Designing a minibinder against a Nostoc sphaeroides dioxygenase domain

The target, from a Nostoc sphaeroides Fe2OG dioxygenase domain-containing protein: MELGFVKKRIEKFVDIKFNSVLANLYRDGSDSNGWHSDNEKELGENPIIASLSLGASRKFKLRNNRNGENIDLILENGSLLIMAGSTQTYWKHTVPKTRQNVSPRINLTYRVVNNLNP

The starting binder, 63 residues long: MELIIIALDLSDKEKKNLARKLQKYMSGMQLEFKKALEEDNMEVIPVKRSGKGTEIEITFKED

A model of the two together, with the target as the first chain:
């Protein structure tokens, strides 16, 4: 199945084994993801996050928690965004709403989840 | 901060097929998708919509 195939392709690039993927469907421009960090306890410190975008392009913004610096990206079909190091500690990210007519987007966020609280 | 963006080496067919399968199952019936994943040693943990989209978590049970 393609989820397993894609996972193995990404793992060869980043040289880690993921045990979880979060799939998000953005049906149109009204679907969004608010400002957050991927800093859940079960992800541990300095998680490696591999985010694959499929379908429509969407804006992706990062903002520094300390000084407010902004990074604006457009994540296109087939792009793989890797966030590593202390990114989830010092930065938030968002997929903002848009009033533009956009087709659906699927995002696959690969991560390593530690089963400390079964 | 470590941030890398690449174009993952997938064919247009592979991208389209995966996107269509996920969109179909995330928008509708979950049972057949969940069963197909379980046959490949994956488990779906449904996360309810908050009114802004659909999200699911899939766990890989490989060795």
């Amino acid at each position: 199945m393609e989820l397993g195939f894609v996972k193995k392709r990404i793992e060869k690039f980043v040289d880690i084994k993921f045990n979880s993927v979060l799939a998000n469907l953005y049906r149109d421009g009204s679907d969004s993801n608010g400002w957050h960090s991927d800093n859940e306890k079960e992800l541990g410190e300095n998680p490696i996050i591999a985010s694959l975008s499929l379908g429509a392009s969407r804006k992706f913004k990062l903002r520094n928690n300390r000084n407010g610096e902004n990074i604006d990206l457009i994540l296109e079909n087939g792009s793989l965004l890797i966030m590593a190091g202390s990114t989830q500690t010092y930065w938030k990210h968002t997929v903002p709403k848009t009033r533009q007519n956009v087709s659906p987007r699927i995002n696959l966020t690969y991560r390593v989840v530690n089963n400390l609280n079964p | 901060m470590e941030l890398i963006i690449i174009a993952l080496d997938l064919s247009d067919k592979e991208k389209k097929n995966l996107a269509r399968k996920l969109q179909k199952y995330m928008s509708g019936m979950q049972l057949e998708f969940k069963k197909a994943l379980e046959e490949d040693n994956m488990e779906v943990i449904p996360v309810k919509r908050s009114g802004k989209g659909t999200e699911i978590e899939i766990t890989f049970k490989e060795d």

The site offers two strand edges. The binder's first strand pairs with target L80, I82 and A84, and its fourth with target N19, V21, A23 and L25. Its first helix covers target L54, I106 and L108 and meets the target's N-terminal helix. All structures and binding outcomes here are computed predictions, not measurements. Edits always name binder residues.

Problem. If you try E2K+L22E+F60R, what do you anticipate for binding?

Solution. A large predicted decline. In the starting binder, E2 pairs with target A84, L22 rests on target I106 and L108, and F60 lies against target V21 and Y110. The variant cannot be placed reliably. Charging two hydrophobic contacts is a plausible cause, though no edit is isolated.

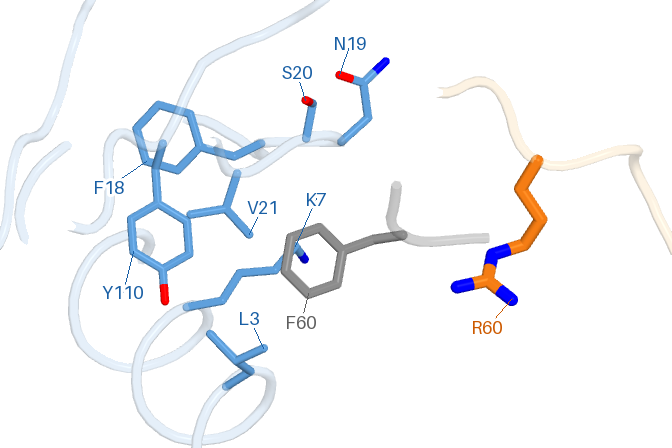
F60R laid onto the earlier pose, with the old side chain gray, the new one orange and target residues, including V21 and Y110, blue. Only one of the repeated predictions is pictured each time, with dashes for its possible hydrogen bonds; the discussion ignores those that don't recur across predictions.

Problem. Does N41G+K52N+G53K help or harm binding?

Solution. Neither, as modelled. Binder loop position 41 has no lasting target contact either way, while 52 and 53, leading into the fourth strand, only graze the region around target D31 before and after.

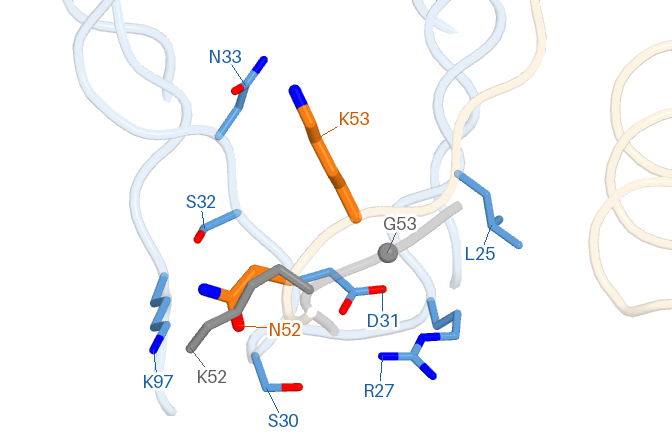
K52N+G53K near target L25, D31, S32 and N33.

Problem. Does L3D+I4V+I58V undermine what the starting design does well?

Solution. Yes, severely, the prediction says, and no dependable complex emerges. Binder I4 and I58 originally pair with target I82 and V21, and valine is a mild substitute. The likelier culprit is L3D, which puts an acid where leucine meets target L62 and L81.

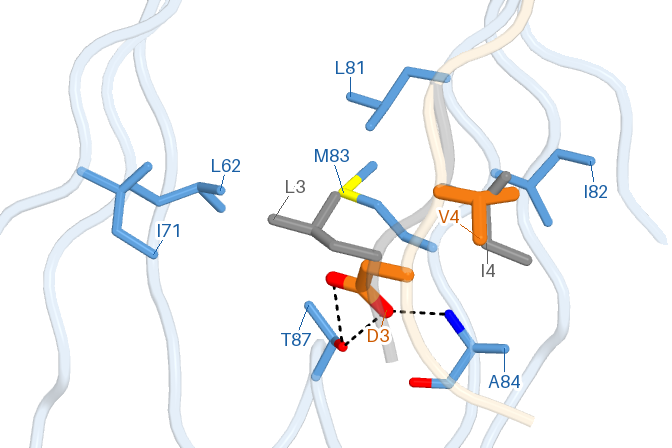
L3D+I4V near target L62, L81 and I82.

Problem. Is binding gained or reduced with K15I+K52F?

Solution. Predicted binding is reduced. Binder helix position 15 leaves target L54, and the new ring at 52 only skims target D31 and S32. Binder L8 and D9 also lose contact with target R9, which may contribute.

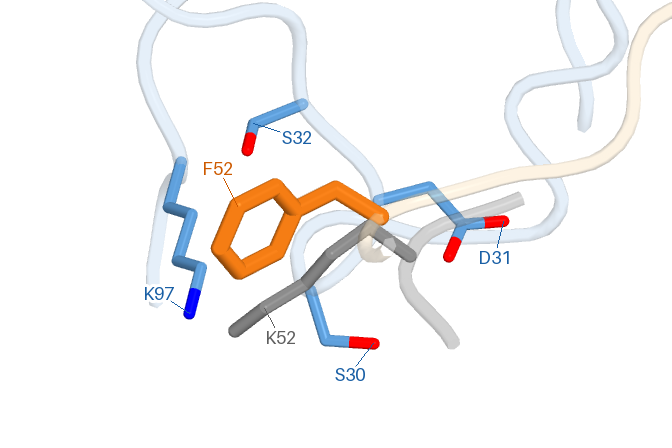
K52F beside target D31, S32 and K97.

Problem. Is I5L+A19V+Q23M expected to enhance or reduce affinity?

Solution. It is expected to do neither. Binder strand position 5 trades target L73 for L75. In the binder's first helix, V19 settles against target L54, and position 23 trades target L25 for I106. These hydrophobic exchanges seem to balance.

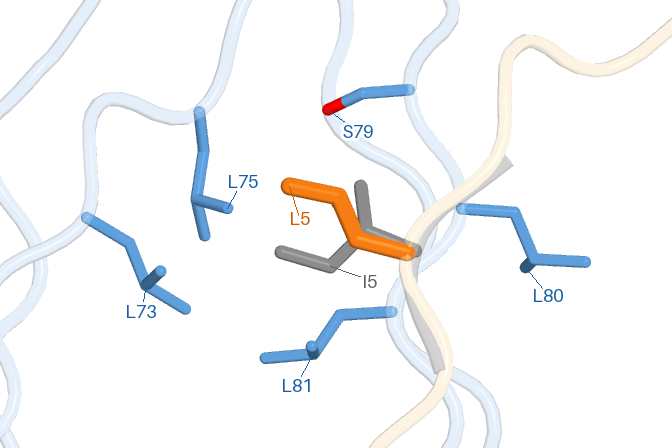
I5L among target L73, L75 and L81.

Problem. Is K15Y+A19V+L37A a stronger or weaker binder than the starting design?

Solution. A weaker one, by prediction. Binder Y15 hydrogen-bonds to the backbone of target G78, and V19 again meets target L54. But A37, in the second helix, hardly reaches target M1, and binder L8 and L10 lose target L80 and V6 respectively. The losses may outweigh the gains.

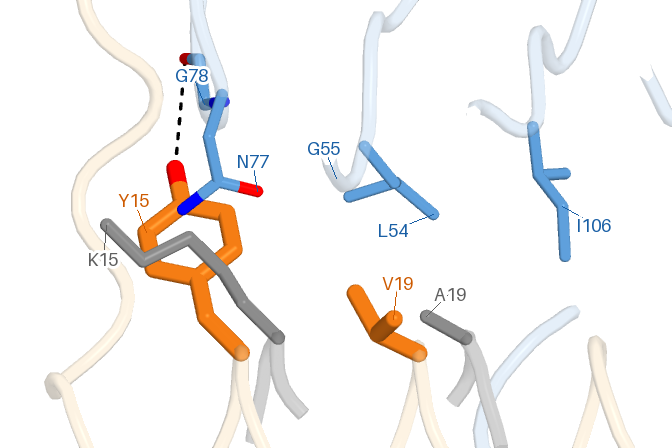
K15Y+A19V near target L54, G78 and I106.

Problem. What outcome would you anticipate from I5K+T54I?

Solution. A predicted improvement, making this the best design so far, with both edits carried forward. Binder K5 gives up target L73 and L81 for contact with L75, a hydrogen bond to the I74 backbone and a salt bridge with E76. Binder I54 keeps its backbone pairing and adds packing against target L25 and R27, while nearby binder S50 and K52 gain hydrogen bonds. Either edit could be responsible.

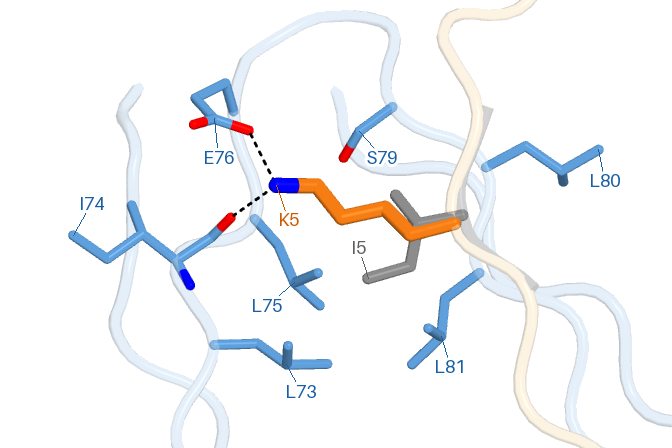
I5K beside target I74, L75 and E76.

Problem. Tell me plainly: does K5L help or harm binding?

Solution. Neither, in the model, and K5 stays. Leucine loses the bonds to target I74 and E76 but lies against L75 and L81. The salt bridge appears replaceable, which points toward T54I as the source of the previous gain.

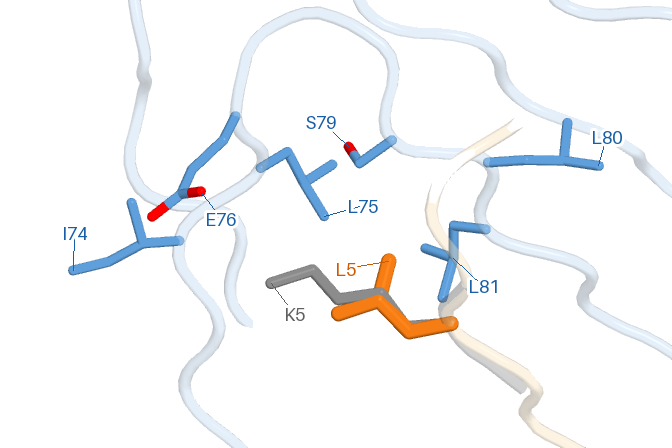
K5L beside target L75, E76 and L81.

Problem. Does E2D undermine the best design so far?

Solution. No, it is predicted to keep pace. The shorter acid loses touch with target G85 but retains the hydrogen bonds to target A84 and T87, which come from the binder's backbone.

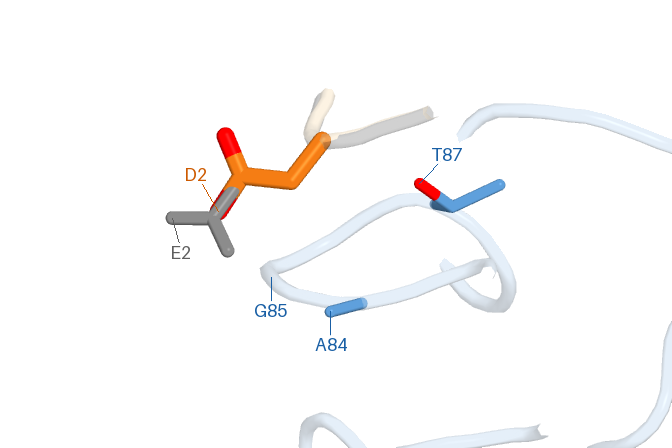
E2D near target A84, G85 and T87.

Problem. Does I4L+L8F+L18Y gain binding or lose it?

Solution. It loses predicted binding. Binder L4 adds target F13, and F8 keeps its place against target I10, L52 and L80. However, Y18 leaves target L54 for V6, and binder L10 and E14 lose contacts on the target's N-terminal helix. Larger rings may fit this corner poorly.

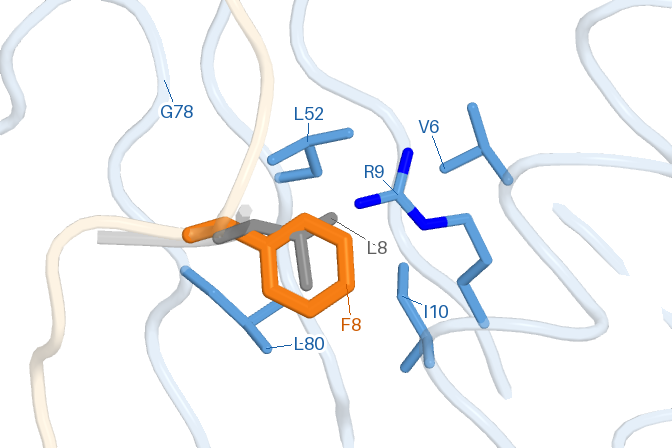
L8F among target R9, I10, L52 and L80.

Problem. Should we expect I6W+I54E+F60E to raise or lower affinity?

Solution. Expect it to fall sharply, with no trustworthy placement of the binder. Before the edits, binder I6 touches target F13 and L80, I54 touches target L25, and F60 touches target V21 and Y110. Bulk at the first site or charge at the others could each spoil hydrophobic packing.

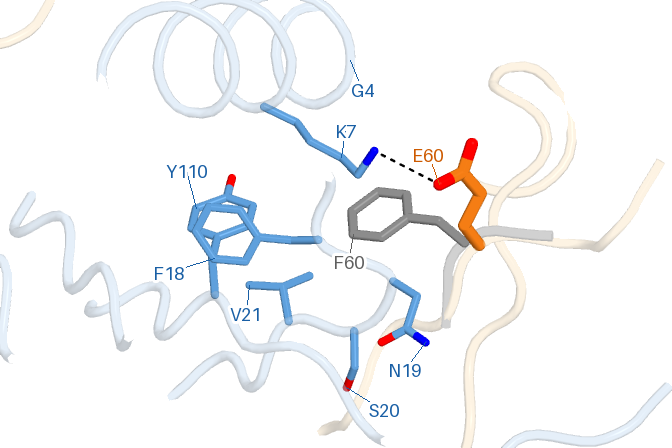
F60E near target K7, V21 and Y110.

Problem. Which better describes the K52D variant: stronger than the best design so far, or weaker?

Solution. Neither; its computed binding is equivalent. The backbone still pairs with target S32, and aspartate adds a salt bridge to target K97. Such a pair on a loop may scarcely repay the cost of shedding water.

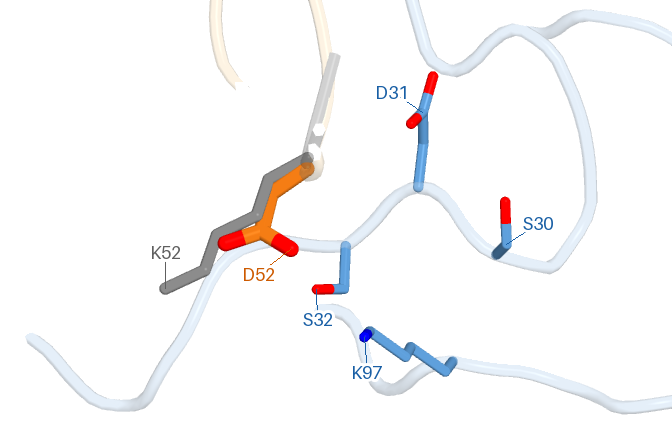
K52D beside target S32 and K97.

Problem. If you try K5Q+G53Y+E57F, what happens to binding?

Solution. Essentially no change is predicted. Binder Y53 meets target Y26 and N33, and F57 reaches target V113 and L116, but the salt bridges from positions 5 and 57 to target E76 and R111 disappear. New packing may offset lost polar contacts.

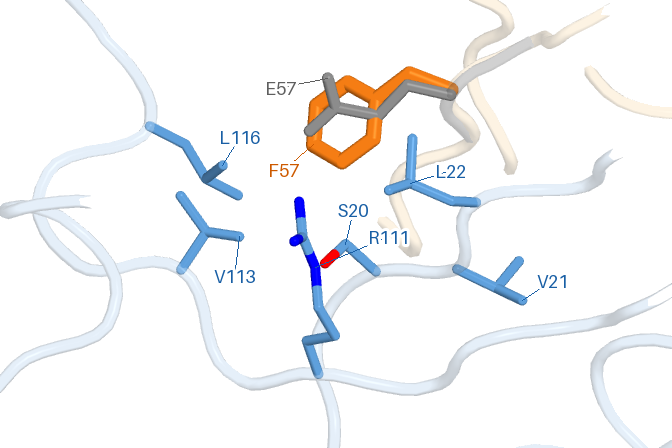
E57F near target L22, R111, V113 and L116.

Problem. Does I56A help binding or harm it?

Solution. It helps predicted binding and joins the best design so far. Alanine keeps the fourth strand's backbone pairing with target A23 while giving up the packing there. Elsewhere, binder L8 gains target F13, and binder Q23 shifts from target L25 to I106. The contacts offer no clear explanation; perhaps a smaller side chain lets the binder settle better.

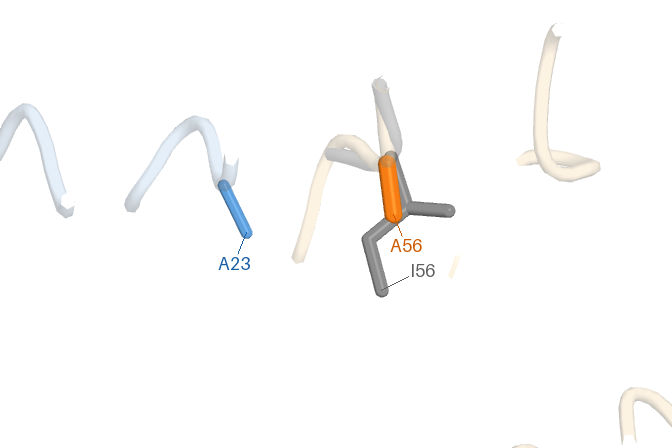
I56A opposite target A23.

Problem. Does E2I+K52D undermine what the binder now does well?

Solution. Yes, modelled binding declines. Both positions keep their contacts, leaving the result largely unexplained, although binder L8 and M42 lose target F13 and M1 respectively. Since K52D alone is neutral in the earlier design, suspicion falls on E2I.

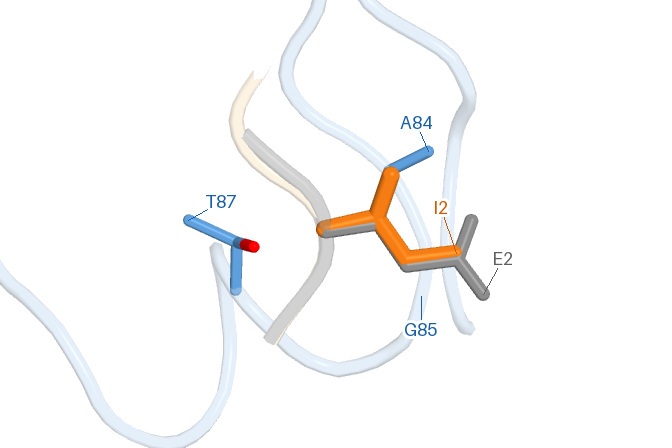
E2I near target A84, G85 and T87.

Problem. Is binding gained or reduced with K52E?

Solution. Neither; the prediction is about the same. Glutamate pairs with target S32 through its backbone, as lysine does, so the charge at this loop position seems to matter little.

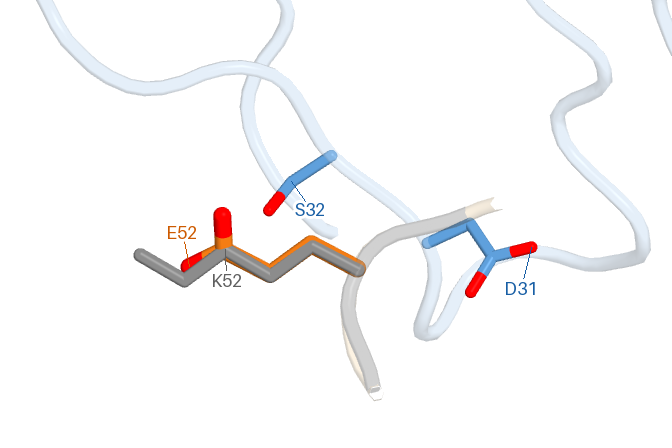
K52E beside target D31 and S32.

Problem. Is D9Q+K21Y expected to be affinity-enhancing or affinity-reducing?

Solution. It is expected to be reducing. Binder Q9 preserves the loop's backbone hydrogen bond to target R9. In the helix, binder Y21 exchanges a salt bridge with target E2 for contact with target M1, possibly a poor trade. Binder L8 and F60 also lose target F13 and L3 respectively.

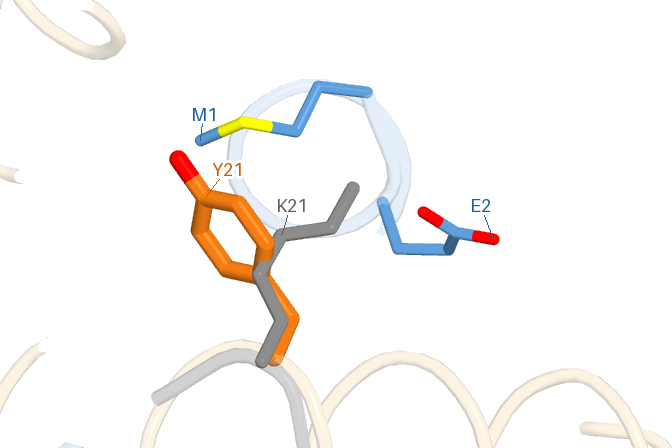
K21Y near target M1 and E2.

Problem. Does L18I+G51K+G53R make a stronger binder or a weaker one?

Solution. A stronger one, as computed, and all three edits enter the best design so far. Where binder G53 offers only a backbone bond to target D31, R53 hydrogen-bonds to target N24, N33 and the S32 backbone and lies against Y26. Binder I18 retains target E2 and L54 but loses L3, and position 51 remains peripheral. Arginine looks like the main contributor, though it is not tested alone.

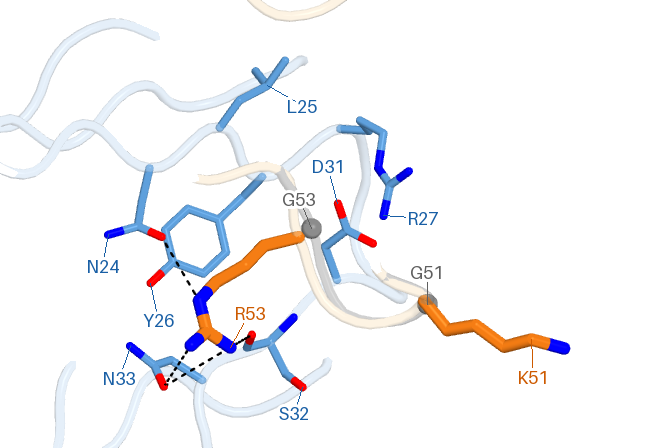
G53R+G51K near target N24, Y26, S32 and N33.

Problem. What would you anticipate for binding with L3K+Q23I?

Solution. A steep predicted decline. Binder I23 keeps target P104 and adds I106, much as methionine does in an earlier neutral variant. Binder K3 loses target M83 and sits among target L62, I71 and L81. Burying a charge there probably does the damage, consistent with the variant containing L3D.

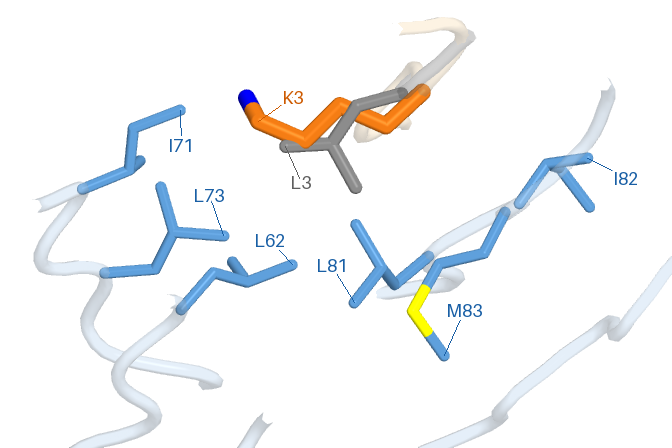
L3K among target L62, I71, L81 and M83.

The best design overall carries I5K+L18I+G51K+G53R+T54I+I56A. It is predicted to bind far better than the start, and its interface is modelled with confidence.

Its sequence: MELIKIALDLSDKEKKNIARKLQKYMSGMQLEFKKALEEDNMEVIPVKRSKKRIEAEITFKED

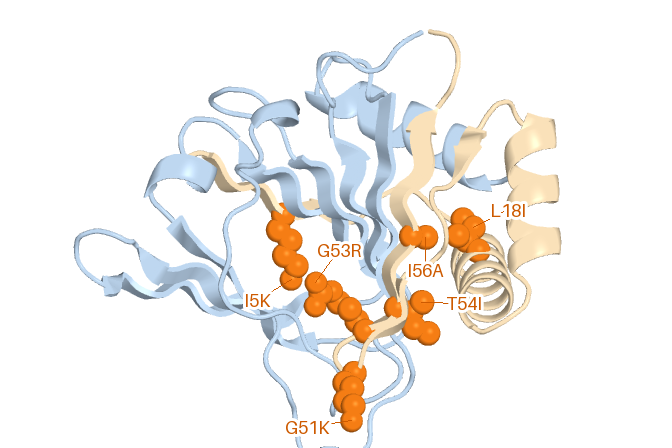
The final complex, with the target pale blue, the binder pale orange and the side chains changed from the start as orange spheres.

What does this target want? The predictions favor backbone pairing along both strand edges, supported by hydrophobic side chains: binder L3 against target I71, L81 and M83, binder I6 and L8 around target F13 and L80, binder L22 on target I106 and L108, and binder F60 by target V21 and Y110. Every variant that puts a charge at binder position 3, 22, 54 or 60 fares far worse, although each carries other edits too.

Along the binder's fourth strand, they favor a long hydrogen-bond donor, arginine, at 53, a branched hydrophobe at 54 and a small residue at 56. Only the benefit of alanine at 56 is shown in isolation. In the binder's helices, they lean toward lysines at 15 and 21 and sizeable aliphatic residues at 18 and 37, and an acid at strand position 2 seems worth keeping.

Binder positions 5 and 52 tolerate several side chains, and a salt bridge at either brings no clear predicted gain. The changes to avoid, on these predictions, are aromatic replacements at binder positions 8, 15, 18 and 21, seen only in combinations that fare worse, and above all charges pointed into the target's hydrophobic patches.